Designing a binder for Tudor domain-containing protein 7, one substitution at a time

Our target was Tudor domain-containing protein 7, from Euarchontoglires, in a construct that may be just one domain of the protein.
The target's sequence: ENLYFQGMLEGDLVSKMLRAVLQSHKNGVALPRLQGEYRSLTGDWIPFKQLGFPTLEAYLRSVPAVVRIETSRSGEITCYAMACTETAR
The binder we started from, a 78-residue minibinder: SDDESPEDAEALIEALAEMAKQYGEEAAEQTREVLKSPKYRRLGRGLYDVFLEEDPSPEGRRQLARAIYKLVKRALAQ

This is the structural model for those sequences.
């Protein structure tokens, strides 16, 4: 609606909200739970297809500055916030 | 550690409620009520940290206030 006047492209807002979700769960978010947590924050699903990705995992791998992905021994994928250089200092 | 002290929780709640005052005193009170929930308080903390890290200017604070207001209204609508 007024995203252009706020100076944010749709993808930038998605990335920002994704960072907020992951920052709020410092112990990580399992991949199957990520859409639910994102919806709790934003009221919408992560729109990975509209952003040009065939799967949620593909989108997440495209934003390594935002999310770090780890795979457990059982093959479960967990997502964590990436530390910002300014924040980590 | 993720452990949040009672003082940290109260400080966050009041900071975000103060921002919500631009939508009225009722919005500020609703913010305080919703953020009593640890689930919504964690999300509010995430919004606070990310939005102000990326843009600490008055515009960034307005965007944060809008994001908090929307979160609170969705929580109340459930």
């Amino acid at each position: 609606e007024n995203l252009y006047f706020q100076g944010m492209l749709e993808g930038d807002l998605v990335s920002k909200m994704l960072r907020a979700v992951l920052q709020s769960h410092k112990n990580g978010v399992a991949l199957p739970r990520l859409q639910g947590e994102y919806r709790s924050l934003t009221g919408d699903w992560i729109p990975f297809k509209q952003l040009g990705f065939p799967t949620l995992e593909a989108y997440l791998r495209s934003v390594p500055a935002v999310v770090r992905i780890e795979t457990s021994r059982s093959g479960e994928i967990t997502c964590y916030a990436m530390a910002c250089t300014e924040t980590a200092r | 550690s993720d452990d949040e002290s009672p003082e940290d929780a109260e400080a966050l709640i009041e900071a975000l409620a103060e921002m919500a005052k631009q939508y009225g005193e009722e919005a500020a009170e609703q913010t305080r009520e919703v953020l009593k929930s640890p689930k919504y308080r964690r999300l509010g903390r995430g919004l606070y940290d990310v939005f102000l890290e990326e843009d600490p200017s008055p515009e960034g604070r307005r965007q944060l206030a809008r994001a908090i207001y929307k979160l609170v209204k969705r929580a109340l609508a459930q």
Every structure and every effect I describe was computed with a structure prediction model; nothing was measured.

The first variant carried D2E + E54W + L71V. In the parent, the binder's D2 lay against the target's K26, L71 lay against L41, and E54 packed on K16 and formed salt bridges with K16 and R19. Our calculations indicated that the trio strongly disfavored complex formation with the target. No reliable pose came back, so the new contacts are unknown. Tryptophan cannot supply the negative charge that faced K16 and R19, which may have contributed, but the three substitutions were not separated. The parent stayed.

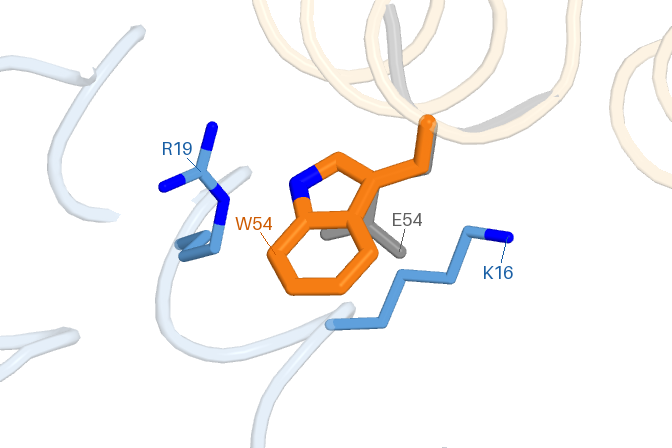
Close-up of E54W laid onto the earlier design's pose, with the old side chain in gray, the new one in orange and the target's K16 and R19 in blue. These views use one predicted model apiece and draw its polar contacts as dashes; the description keeps to bonds found in a majority of the models.

Next came F51I alone. The binder's F51, on helix 3, packed against K16 and M17 of the target. Versus the parent, the F51I variant is probably much the weaker binder. The model settled on no trustworthy arrangement. Isoleucine is greasy too, but it has no aromatic ring, and my inference is that the ring's broad, flat surface mattered here. The parent was unchanged.

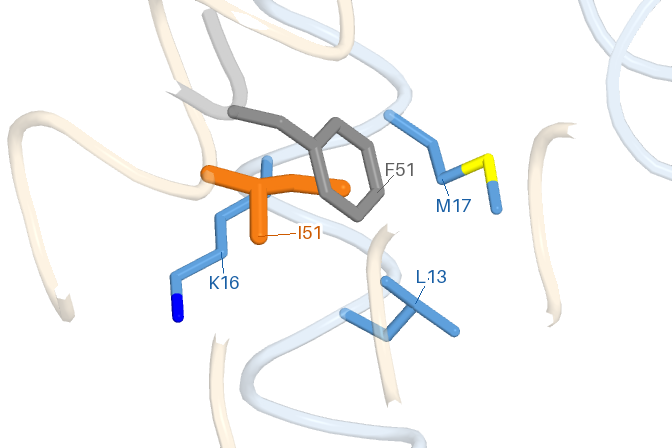
Close-up of F51I, with the target's L13, K16 and M17.

Then we looked at R42T. The binder's R42, also on helix 3, only grazed the target's S24. Predicted call: binding sharply reduced. Again there was no dependable pose to read. Threonine is shorter and uncharged, but so slight a contact doesn't explain so large a loss. We kept the parent.

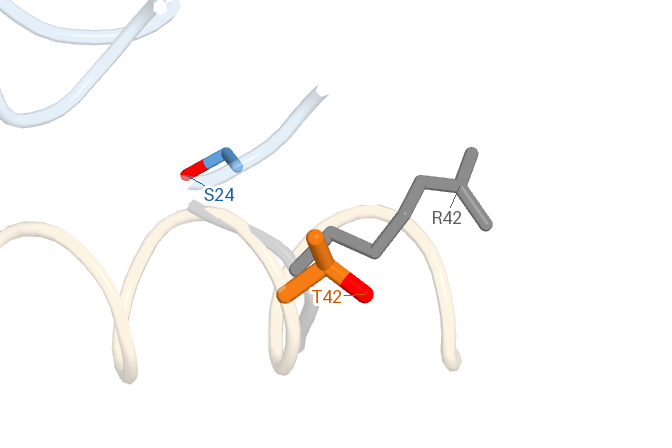
Close-up of R42T, with the target's S24.

Consider R66A. The binder's R66 sits on helix 4 and made only marginal contact with the target's Q6. Relative to the parent, the predicted affinity for the target was neither raised nor lowered. A66 packed on F5 of the target, while D2 let go of K26. Since the arginine had been doing little at the interface, its removal plausibly cost little. The parent was retained.

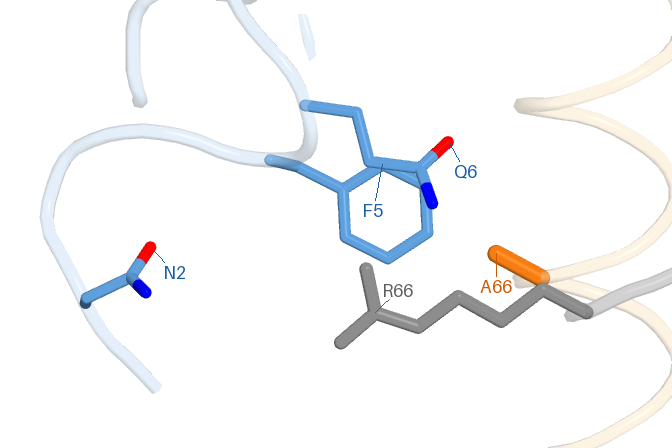
Close-up of R66A, with the target's N2, F5 and Q6.

Now L43K in the binder. L43, on helix 3, packed against S40 and L41 of the target. This one is likely a far poorer binder than the parent. The prediction gave no pose we could trust. The probable reason is polarity: lysine puts a charge where a greasy side chain had rested on the target's leucine. The parent stood.

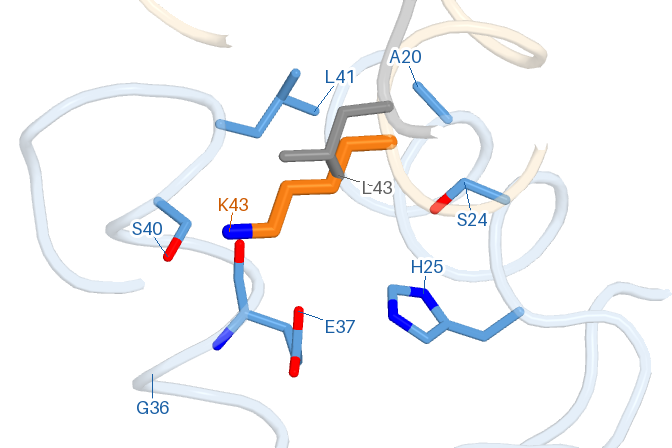
Close-up of L43K laid onto the earlier design's pose, with the target's A20, S24, H25, G36, E37, S40 and L41.

The following variant combined F51Y + R66A + R74Q. F51 packed on the target's K16 and M17, and R66 barely reached Q6. R74, near the end of helix 4, packed on T42 and G43, and its side chain hydrogen-bonded to the backbone of L41 and T42. Our calculations indicated that the combination strongly disfavored complex formation. The pose was too uncertain to show new contacts. R66A had been neutral by itself, so suspicion falls on F51Y, R74Q or the combination, and we can't say which. The parent carried on.

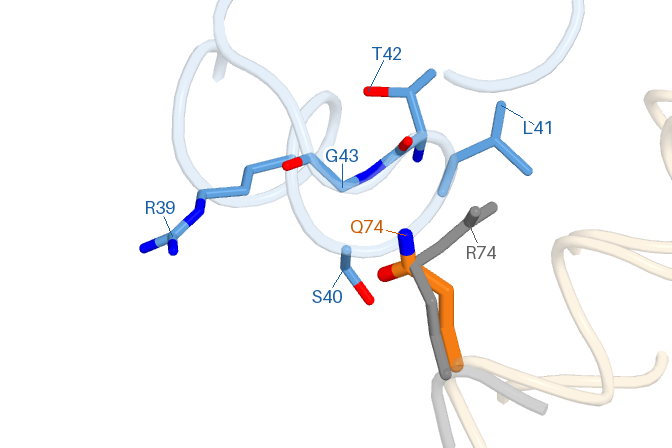
Close-up of R74Q, with the target's R39, S40, L41, T42 and G43.

L43W + G46A + V50A came next, all on helix 3. L43 packed on the target's S40 and L41, G46 skimmed A20, Q23 and S24, and V50 packed on R19, A20 and Q23. Versus the parent, this variant is probably the weaker binder. Here there was a pose to read. W43 spread over V21, S24, H25 and L41, while A46 and A50 both rested on A20. F51 gained L13 and D55 gained a salt bridge with K16, but L71 lost L41. One possible cost is that alanine is smaller than valine and covered less of the target at position 50, though the substitutions came together. The parent remained.

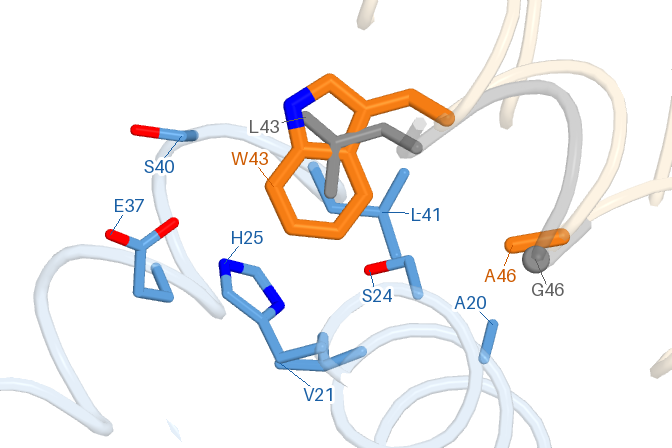
Close-up of L43W and G46A, with the target's A20, V21, S24, H25, E37, S40 and L41.

We then looked at L43Q + F51Y + E54Q. In the parent, these binder residues packed on S40 and L41, on K16 and M17, and on K16 respectively, with E54 also in salt bridges to K16 and R19. Predicted call: a large reduction in binding. No firm pose emerged. Glutamine at 54 is neutral, so those salt bridges could not form, but the share owed to each substitution is unknown. The parent was kept.

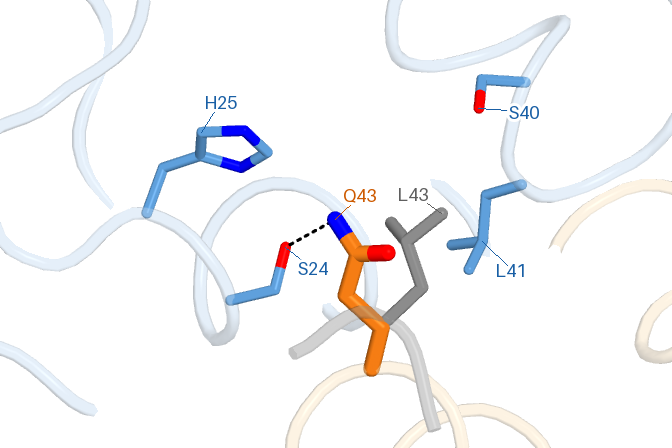
Close-up of L43Q, with the target's S24, H25, S40 and L41.

Consider V50N, a single substitution. The binder's V50 packed on the target's R19, A20 and Q23. Relative to the parent, the predicted affinity was greatly lowered. The modelled complex was too unsure to interpret. Asparagine is close to valine in size but polar, so the likely trouble is the loss of a greasy surface against A20. The parent held.

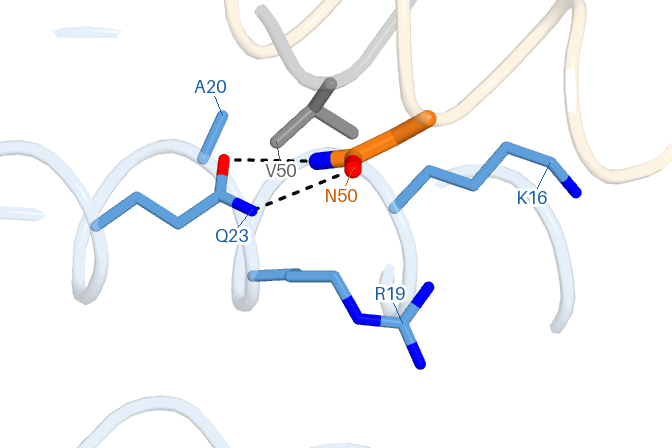
Close-up of V50N, with the target's K16, R19, A20 and Q23.

Next, D3E + G60S + R66D in the binder. D3 and G60 had no steady contact with the target, and R66 just brushed Q6. The variant is likely a better binder than the parent. E3 and D66 made no steady contact, and S60 came only lightly against K16. Elsewhere, R42 gained a backbone hydrogen bond to S24, F51 reached L13 and D55 packed on K16. In exchange, D2 lost K26, V50 lost Q23, and E54 no longer packed on K16. That is a mixed ledger, and it doesn't tell us which substitution helped. All three were carried forward in the new parent.

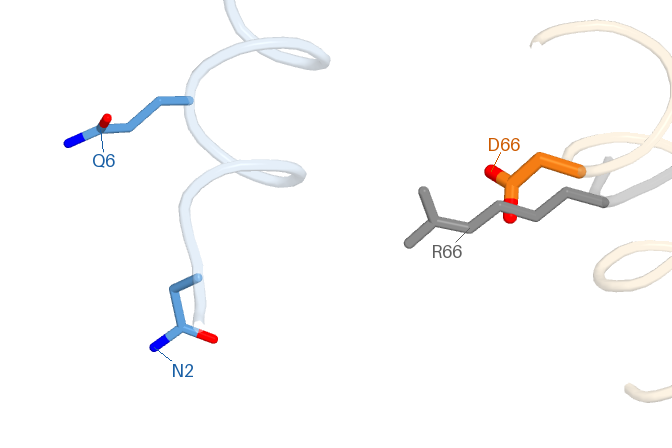
Close-up of R66D, with the target's N2 and Q6.

On that background we had A20L + V50A + L71Q. The binder's A20, on helix 1, touched nothing steadily; V50 now packed on the target's K16, R19 and A20, and L71 on L41. Our calculations indicated that this set strongly disfavored complex formation. A50 kept K16 and R19 but lost the target's A20. Q71 left L41 for T42, packing there and hydrogen-bonding to its backbone. K39 gained L41 and E53 gained C84, while R42's backbone hydrogen bond, L47's contact with L41 and F51's with M17 all disappeared. Lost greasy contact is a plausible cause, shared among substitutions we can't separate. The parent stayed as it was.

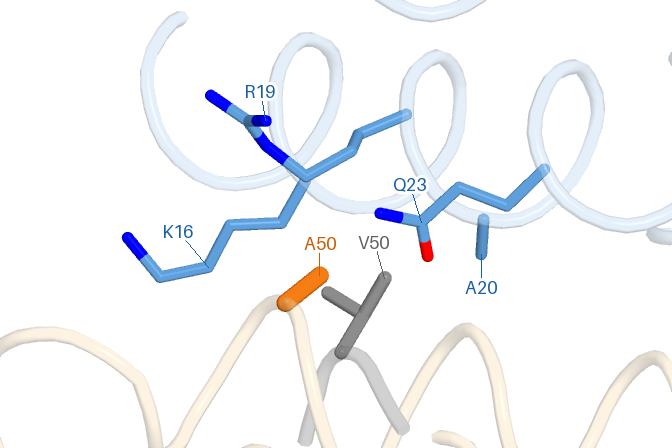
Close-up of V50A, with the target's K16, R19, A20 and Q23.

Then E54D alone. By now the binder's E54 packed on the target's R19, formed a salt bridge with it and hydrogen-bonded to Q23. Versus the parent, the E54D variant is probably the weaker binder. D54 kept the salt bridge but lost the packing and the hydrogen bond, and D55 stopped packing on K16. Aspartate has the same charge on a shorter side chain, so reach seems to matter as well as charge. The parent was not replaced.

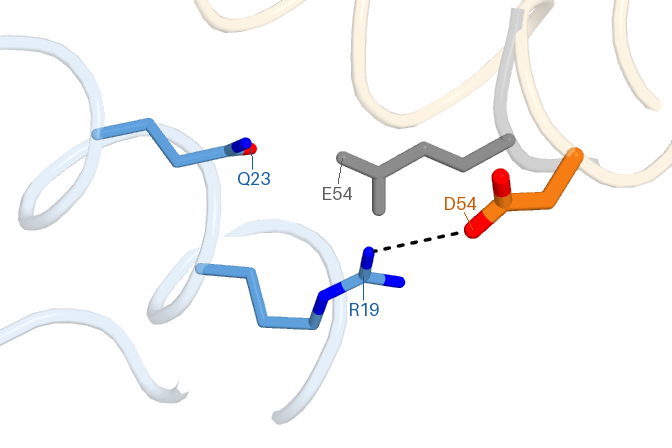
Close-up of E54D, with the target's R19 and Q23.

We looked next at D2N + L47I + R62Q. D2 and R62 had no steady contact, while the binder's L47 packed on the target's A20 and L41. Predicted call: binding heavily reduced. I47 held L41 but lost A20; R42's backbone hydrogen bond to S24 and D55's packing on K16 went too. N2 and Q62 still touched nothing steadily. Isoleucine is just as greasy as leucine but shaped differently, which may be why A20 was lost, though the trio wasn't separated. We stayed with the parent.

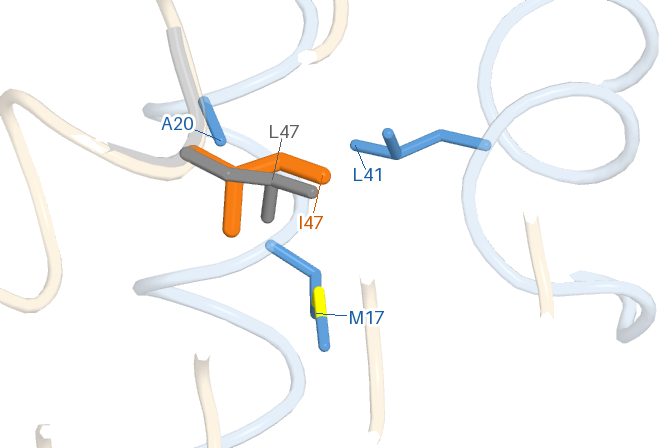
Close-up of L47I, with the target's M17, A20 and L41.

Consider L52V. The binder's L52 is on helix 3 but had no steady contact with the target. Relative to the parent, the predicted affinity was raised. V52 made no steady contact either. S60 gained a hydrogen bond to K16, while D55 no longer packed on that lysine. Any benefit from position 52 must be indirect, and the contacts don't show how it arises. L52V joined the earlier substitutions in a new parent.

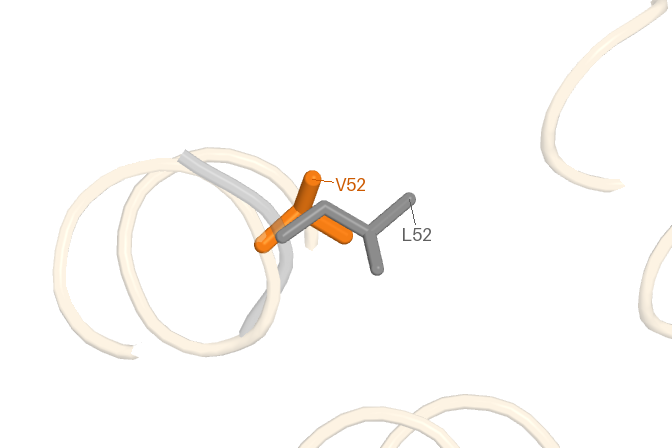
Close-up of L52V, where no target residue is close enough to be drawn.

E53R in the binder came next. E53 had no steady contact with the target. The variant is likely on par with the parent. R53 ended up near the target's R89, a like charge that would be expected to repel it, yet no clear penalty appeared. The parent was retained.

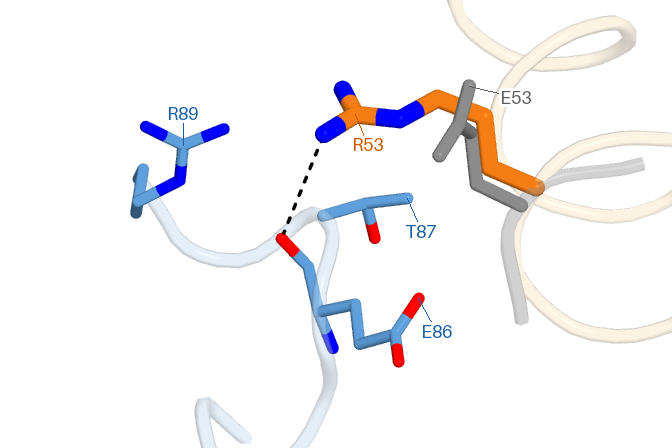
Close-up of E53R, with the target's E86, T87 and R89.

The same position was then tried as E53Q, again starting from a residue with no steady contact. Our calculations indicated that it was neutral toward complex formation with the target. Q53 touched nothing steadily either, which fits a position that contributes little directly. The parent didn't change.

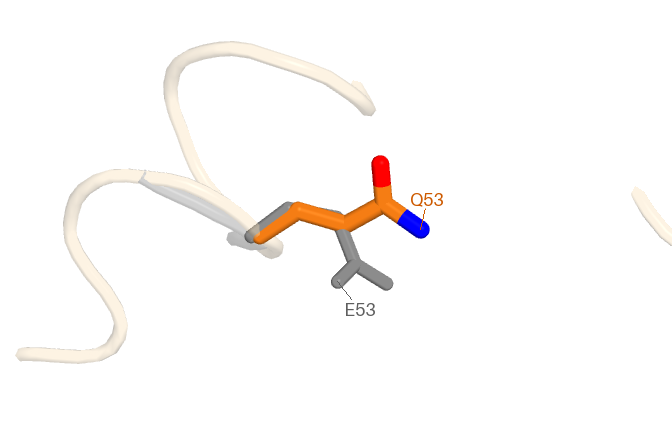
Close-up of E53Q, where no target residue is close enough to be drawn.

Then D55Q + E59F + R74H. The binder's D55 formed a salt bridge with the target's K16, and E59 barely met L9. R74 packed on T42 and G43, and its side chain hydrogen-bonded to the backbone of L41 and T42. Versus the parent, this variant is probably far weaker. Q55 still packed on K16 but, being neutral, had no salt bridge. F59 found no steady contact. H74 shifted to R39, S40 and G43, with a hydrogen bond to the backbone of R39. S60 lost its hydrogen bond to K16 and Q63 lost L13, though A67 gained M17. The blame can't be divided. The parent survived.

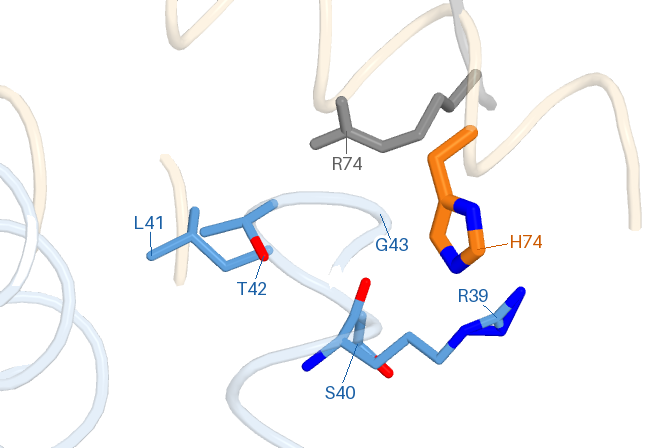
Close-up of R74H, with the target's R39, S40, L41, T42 and G43.

That was the last variant. The best design overall is therefore the L52V parent, which carries D3E + G60S + R66D + L52V and is predicted to be a far better binder than the starting design.
Its sequence: SDEESPEDAEALIEALAEMAKQYGEEAAEQTREVLKSPKYRRLGRGLYDVFVEEDPSPESRRQLADAIYKLVKRALAQ

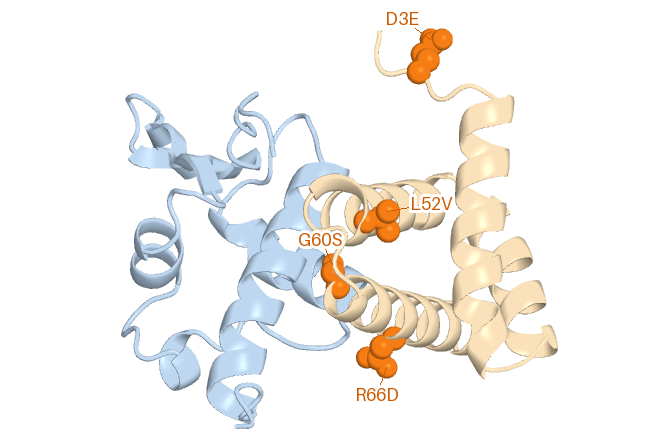
The whole final complex, with the target in pale blue, the binder in pale orange and the side chains that differ from the start as orange spheres.

So what does this target seem to want? The predictions favor a greasy strip on the binder's helix 3, with L43, L47 and V50 covering the target's A20 and L41, and F51 lying over L13, K16 and M17. L71 on helix 4 adds to the cover on L41. The clearest warnings come from single substitutions: lysine at 43, asparagine at 50 and isoleucine at 51 were all predicted to be very costly. The evidence on 47 and 71 is softer, because those changes always came in company.

Around that strip, the target's K16 and R19 favor negative charge. Glutamate at 54 looks best, since even aspartate was predicted to be weaker. D55 pairs with K16, and S60 and Q63 hydrogen-bond to it. R74 reaches the backbone of L41 and T42, and both replacements tried there sat in variants that did badly, though never alone. R42 is worth keeping as well: threonine was predicted to be very costly, for reasons the contacts don't fully explain.

There is freedom too. Position 53 accepted arginine or glutamine, and 66 accepted alanine. L52V is a reminder that a residue away from the interface can still shift the prediction. What the predictions advise against is putting polar groups into the greasy strip, or giving up the negative charges that face K16 and R19.